Engineer: What is the target?

Analyst: A fungal CENP-V/GFA domain-containing protein, or possibly one domain of it. The site spans strands, helices and loops, mixing charged and hydrophobic side chains.

Engineer: The binder is an antibody Fv, numbered sequentially along each chain.

Target: MSQTVRHGSCLCESIQFTVKGEPEKVLLCYCRDCSKNAGGPYQISAKFHATTVKIAKGEDLLRQFTIAKTNSGFEKHKIFCKACGCTLWTIPMSHAGEKYIVRTSLLDGGSVMRVL

Starting design: VH: QVQLQQSDAELVKPGASVKISCKASGYTSTDYLIHWAKQKPEQGLEWIGYIDLDDGDTKYNEKFKGKATLTADKSSSTAYMQLNSLTSEDSAVYFCKRYSPAHWGQGTTLTVSS VL: DIQMTQSPASLSVSVGETVTITCRASENGLWPLAWYQQKQGKSPQLLVYAASHLADGVPSRFSGSGSGTQYSLKINSLQSEDFGSYYCQHEFFLRLTFGGGTRLEIK

Backbone model:
Amino acid sequence: MSQTVRHGSCLCESIQFTVKGEPEKVLLCYCRDCSKNAGGPYQISAKFHATTVKIAKGEDLLRQFTIAKTNSGFEKHKIFCKACGCTLWTIPMSHAGEKYIVRTSLLDGGSVMRVL
Amino acid sequence: QVQLQQSDAELVKPGASVKISCKASGYTSTDYLIHWAKQKPEQGLEWIGYIDLDDGDTKYNEKFKGKATLTADKSSSTAYMQLNSLTSEDSAVYFCKRYSPAHWGQGTTLTVSS
Amino acid sequence: DIQMTQSPASLSVSVGETVTITCRASENGLWPLAWYQQKQGKSPQLLVYAASHLADGVPSRFSGSGSGTQYSLKINSLQSEDFGSYYCQHEFFLRLTFGGGTRLEIK
């Protein structure tokens, strides 16, 4: 039925997006790629199905960087804002591109999402 | 099992409008996106846009803005595509499809003839 | 806008042969790439999604590969039921782009 809608944006707020419903999982990752991407020792992300993540504004500012060498053997795609460099989510091909791993810090209320 | 049932073939005159339907049944728990595509005889597929049956959200291929209008009736799980100001260039088979897993309707043939 | 160039446009081959169809994006590839089979008068059916994942029920003689701007569909030991048209499909945040198609005909 009706689901919670959360709003999110990149650092410069030119890209605005929504996520619908609860994430499948909230993850905390210490791997080197996540550490580099976060600029800290770990990254907290929430896993959503692709159709629940909608671009509301700034779609033309989205850019992709592909990480071809991963431990899973599948590519993953880092999605970021070309204007401010802010990473919004990663799309791992280990899930056939159907899961978006969204950085929780970009979501309104995302700082209180818990790793379960 | 997912089923997409489209409305019957249409024969219309230039300048008219037509509304094609796509009823989803059998399975709706994971994905409410319905895409639409056009295929002229012996030609490829061309994406028109999508509609989310859950909340009515739409996105269009720029080429079809003004030509196609996507609407939905959530209670009947039915997507609609209206095509306006028809010309012979609009004669084609029109498909609806689910986003994931990808499943296609049977197609609706539109013939625009004077 | 990203354009998909699919080749060959048509191919005449015999049962038992191996076929490779390619799909090239005009810029770095966008996600995800799918392959469809369409028999004449029928709707398309999914063969491969996410470049290399076989859809349920698709015979193992089909395989997809590629990344970036170059993708391929390979059909090993072609069967009589494999004749028809093949399309690649590309996606950018729920926007779809289709390749021009490849008609596979019996020799």

Analyst: Every structure and binding outcome here is computed, with nothing measured.

Engineer: Light-chain P32 in CDR-L1 grazes target M93 and A96. True or false: P32→I would outperform the starting design.

Analyst: True, by prediction, and it becomes the template. Isoleucine packs against target G97, and light-chain F93 gains target I55. The branched side chain probably fits this loop more closely.

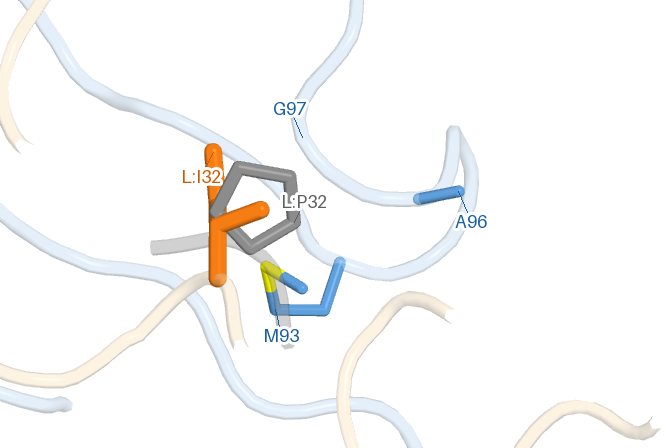
Light-chain P32→I near target M93, A96 and G97, with the old side chain gray, the new orange and the target blue. Each close-up shows one of several predicted models, with close polar atoms joined by dashes; a bond that most other predictions lack is treated as absent in the text.

Engineer: Light-chain I32 rests on target G97, while F92 in CDR-L3 brushes target E59 and L62. What is expected of I32→P + F92→Y?

Analyst: Likely impaired binding. Tyrosine packs on E59 and hydrogen-bonds to the L62 backbone, but proline only skims the loop. Undoing the earlier gain may outweigh the new bond.

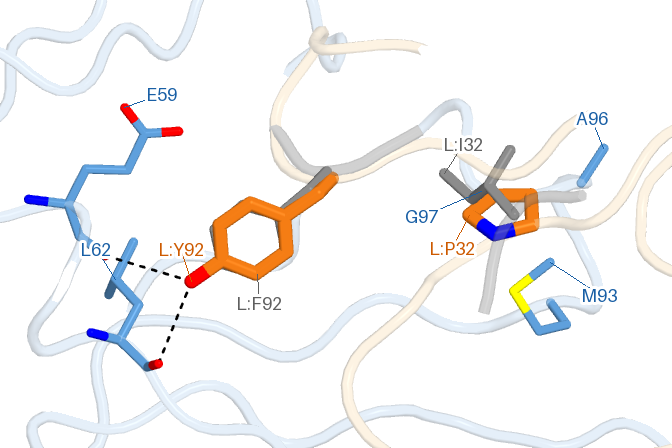
Light-chain I32→P + F92→Y with target E59, L62, A96 and G97.

Engineer: Heavy-chain Y99 in CDR-H3 lies against target T51. Is binding impaired by Y99→Q?

Analyst: Yes, severely, in the prediction. No reliable bound arrangement emerges, which suggests a flexible polar side chain cannot replace the ring.

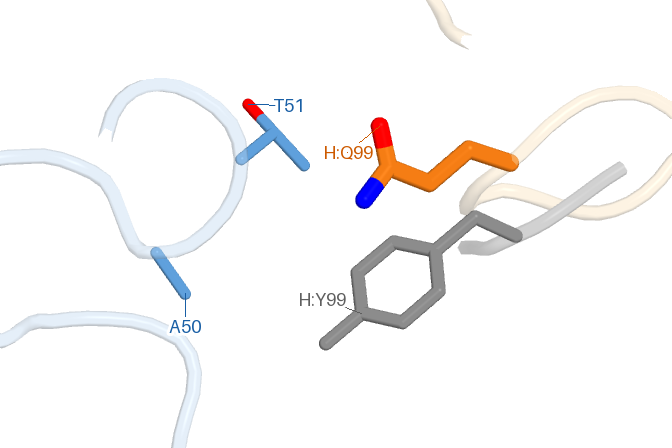
Heavy-chain Y99→Q beside target A50 and T51.

Engineer: Could heavy-chain Y99→H, at that same T51 contact, cost some grip?

Analyst: Yes, the modelled grip loosens. Histidine keeps the contact, but light-chain L94 loses target K54. A smaller, more polar ring may cover this helix less well.

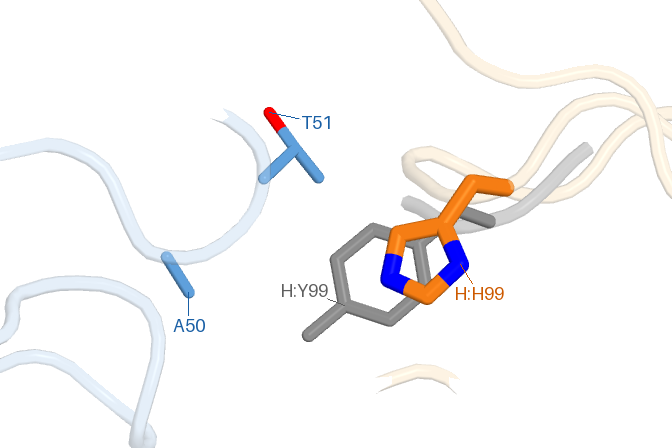
Heavy-chain Y99→H beside target A50 and T51.

Engineer: Is light-chain F92→H, at the glancing contact with target E59 and L62, likely to make the binder stickier?

Analyst: No, predicted binding is about unchanged, and the template stays. Histidine only brushes E59, so this position seems to contribute little here.

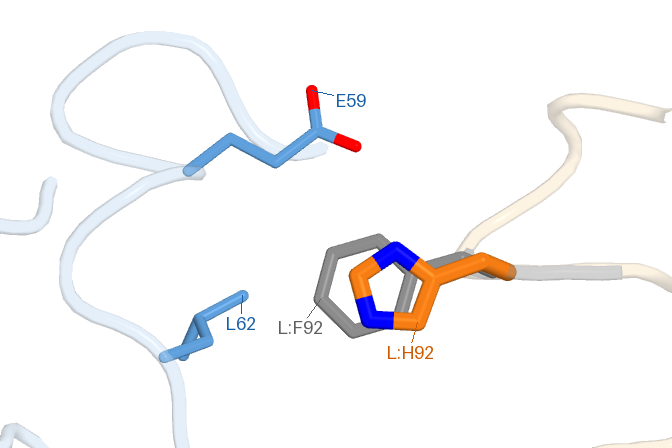
Light-chain F92→H near target E59 and L62.

Engineer: Heavy-chain D57 in CDR-H2 salt-bridges target K54, and S100 hydrogen-bonds to target E98. Does D57→I + S100→P weaken or strengthen the association?

Analyst: It is predicted to weaken it. Isoleucine still touches K54 and proline meets target H49 and E98, but both polar bonds vanish, as does heavy-chain Y99's packing on target T51. Either change could be responsible.

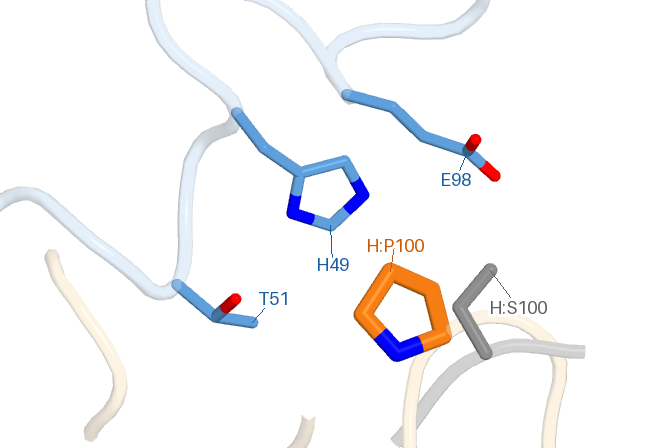
Heavy-chain S100→P with target H49, T51 and E98.

Engineer: Heavy-chain Y99 contacts target T51, and light-chain G29 grazes target Q64. True or false: heavy-chain Y99→F + light-chain G29→R would outperform the template.

Analyst: True, as modelled, and both carry forward. Phenylalanine packs across target H49, A50, T51 and E98. Heavy-chain T30 gains H49 and a backbone hydrogen bond to T51, though S100 loses its bond to E98. Arginine sits near the like-charged target R63. Dropping the hydroxyl may let the ring settle closer, but neither change is isolated.

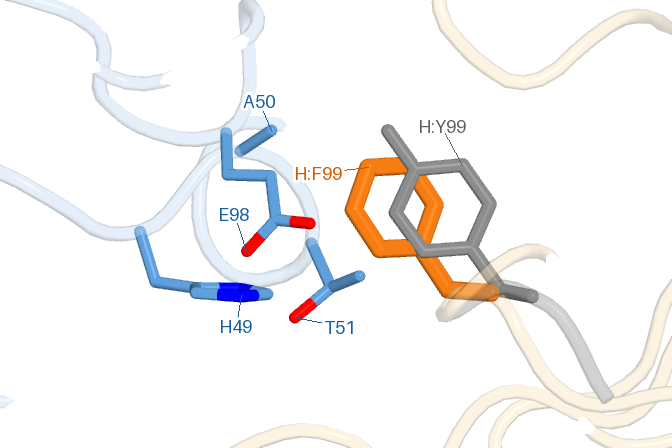
Heavy-chain Y99→F with target H49, A50, T51 and E98.

Engineer: Light-chain L94 packs against target T51 and K54. What is the forecast for L94→F?

Analyst: Likely weaker binding than the template. The ring adds target A50, but heavy-chain D52 loses its salt bridge to target K20. The extra bulk may disturb that pairing.

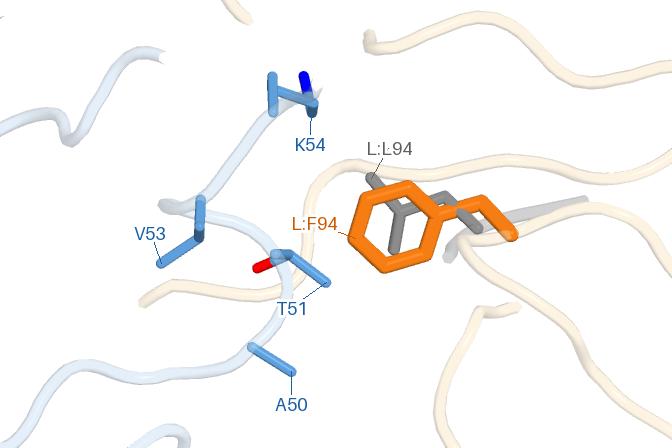
Light-chain L94→F with target A50, T51 and K54.

Engineer: Heavy-chain P101 has no consistent target contact. Is binding impaired by heavy-chain P101→L + light-chain L94→F, again at target T51 and K54?

Analyst: Yes, the prediction is poorer. Leucine only skims target A96 and E98, and several light-chain contacts shift. Phenylalanine again reaches A50, and the same K20 bridge disappears, consistent with unwelcome bulk.

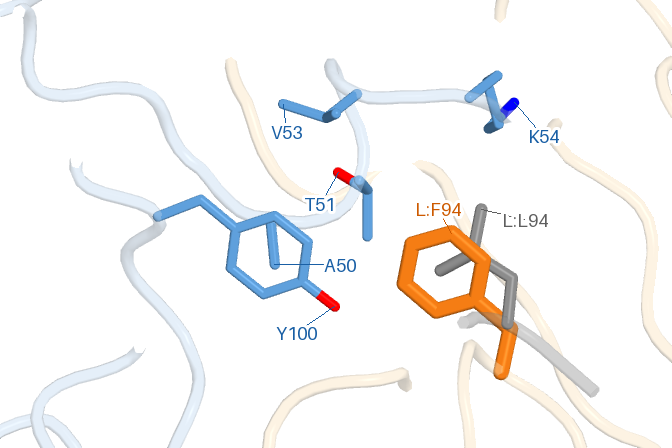
Light-chain L94→F with target A50, T51, K54 and Y100.

Engineer: Light-chain F93 nestles among target I55, L62, I79, W89 and Y100. Could F93→E cost some grip?

Analyst: Yes, the computed grip loosens. Glutamate keeps I55 and L62, loses the rest and lies against target E59. Acid beside acid is probably unfavorable.

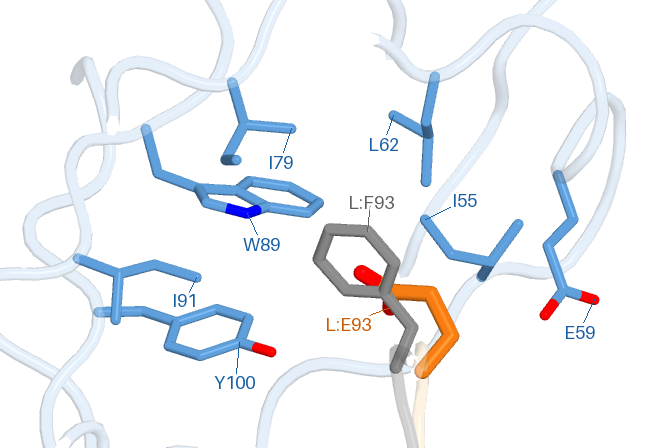
Light-chain F93→E with target I55, E59, L62, I79, W89 and Y100.

Engineer: Light-chain L30 hydrogen-bonds through its backbone to target Q64, and F93 occupies that hydrophobic patch. Is L30→V + F93→N likely to be stickier?

Analyst: Yes, it is predicted to be stickier, and becomes the template. Valine keeps the backbone bond. Asparagine gives up most of the patch, but packs on target I55 and E59 and hydrogen-bonds to E59. Light-chain R29 bonds to the E59 backbone, and light-chain W31 gains target L62. A neutral donor plausibly suits this acid, though valine may share the credit.

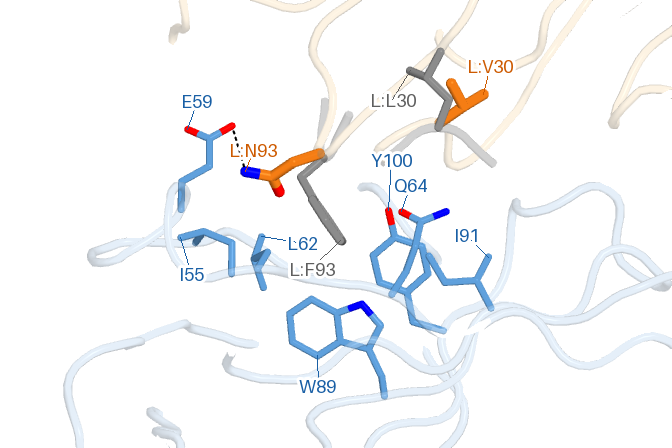
Light-chain L30→V + F93→N with target I55, E59, L62 and Q64.

Engineer: Heavy-chain D52 salt-bridges target K20 and K54, and D57 also pairs with K54. Does D52→G + D57→Y weaken or strengthen the association?

Analyst: It weakens the modelled association. Glycine makes no lasting contact, and tyrosine merely leans on K54. Packing apparently cannot replace the charge pairing.

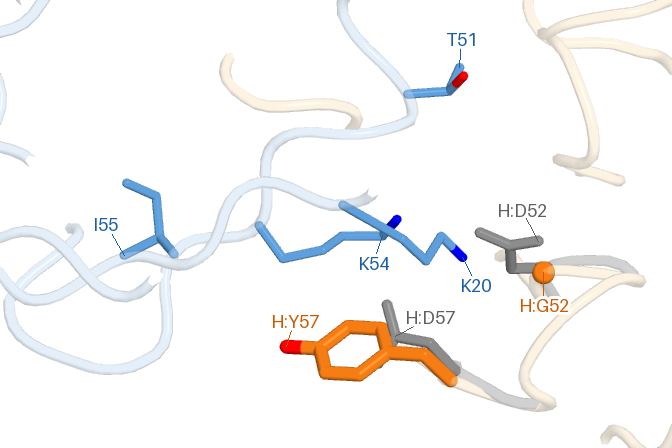
Heavy-chain D52→G + D57→Y with target K20 and K54.

Engineer: Light-chain W31 now packs on target L62, I79, W89, I91 and Y100, and hydrogen-bonds to target Q64 and H77. Heavy-chain D52 bridges those lysines. True or false: heavy-chain D52→S + light-chain W31→F would outperform the template.

Analyst: False, it is expected to underperform badly. Serine just grazes K54. Phenylalanine retains I79, I91 and Y100 but loses the other packing and the hydrogen bonds. Both losses could matter.

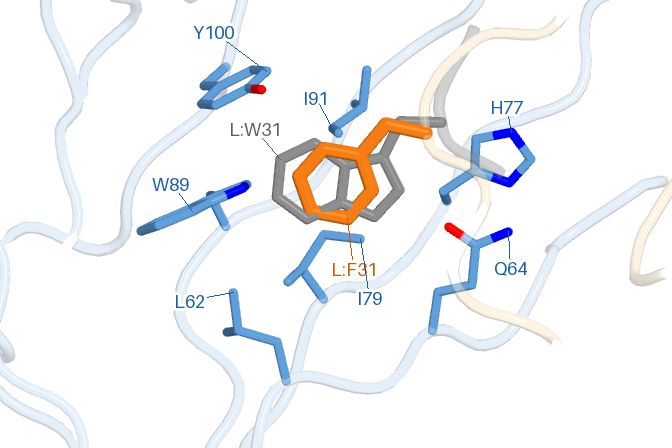
Light-chain W31→F with target L62, Q64, H77, I79, W89, I91 and Y100.

Engineer: Light-chain N93 touches target I55 and hydrogen-bonds to target E59. What is the expected outcome of N93→D?

Analyst: Likely much weaker binding. Aspartate keeps the packing but loses the bond and puts negative charge beside E59. With shape nearly unchanged, repulsion and the missing donor are the probable causes, echoing glutamate here.

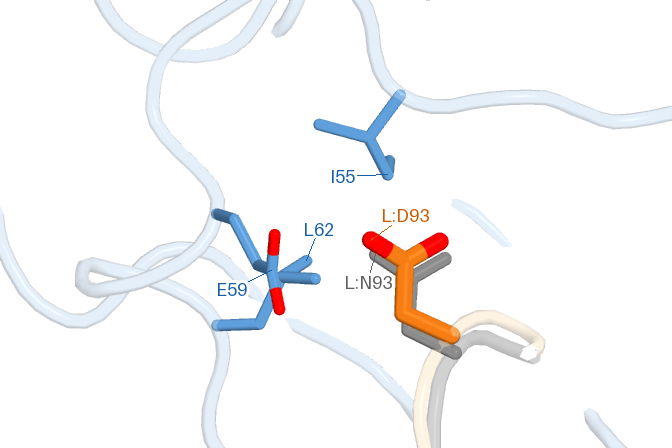
Light-chain N93→D with target I55, E59 and L62.

Engineer: Heavy-chain F99 spans target H49, A50, T51 and E98, while light-chain E91 brushes target Y100. Is binding impaired by heavy-chain F99→Y + light-chain E91→H?

Analyst: Yes, predicted binding falls sharply. Tyrosine keeps only A50 and T51, although heavy-chain S100 regains its bond to E98. Histidine still only brushes Y100. The hydroxyl may hinder packing, but these contacts don't explain so large a drop.

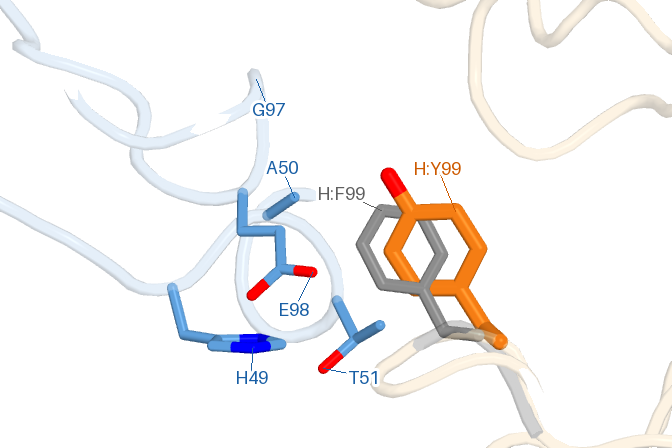
Heavy-chain F99→Y with target H49, A50, T51 and E98.

Engineer: Which design is best overall?

Analyst: The one carrying heavy-chain Y99→F and light-chain G29→R + L30→V + P32→I + F93→N. It is predicted to bind far better than the start, with a confidently modelled interface.

Final design: VH: QVQLQQSDAELVKPGASVKISCKASGYTSTDYLIHWAKQKPEQGLEWIGYIDLDDGDTKYNEKFKGKATLTADKSSSTAYMQLNSLTSEDSAVYFCKRFSPAHWGQGTTLTVSS VL: DIQMTQSPASLSVSVGETVTITCRASENRVWILAWYQQKQGKSPQLLVYAASHLADGVPSRFSGSGSGTQYSLKINSLQSEDFGSYYCQHEFNLRLTFGGGTRLEIK

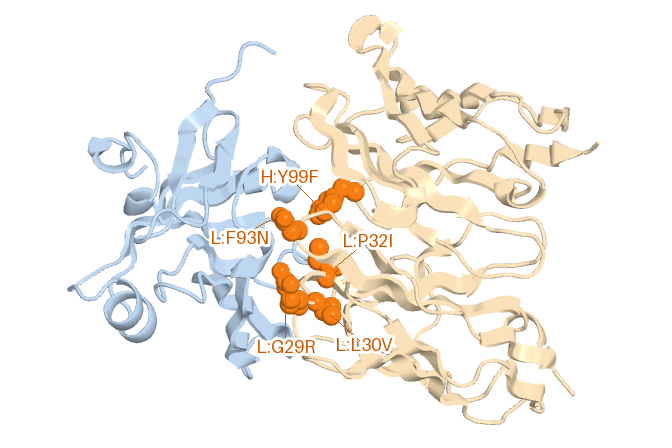
The final complex, with the target pale blue, the binder pale orange and side chains that differ from the start as orange spheres.

Engineer: What does this target want from a binder?

Analyst: On the heavy chain, the predictions favor aspartates at 52, 54, 55 and 57 facing target K20 and K54, and phenylalanine at 99 against target H49, A50 and T51. On the light chain, they favor tryptophan at 31 in the hydrophobic patch around target W89, isoleucine at 32 against target G97, and leucine at 94. The best design also meets target E59 with light-chain R29, N93 and R95.

The predictions disfavor acids at light-chain 93, a bulky ring at light-chain 94, glutamine or histidine at heavy-chain 99, and variants that surrender the lysine salt bridges. Support for R29, V30, W31, F99 and the individual aspartates is less direct, since it rests on paired changes or contacts alone.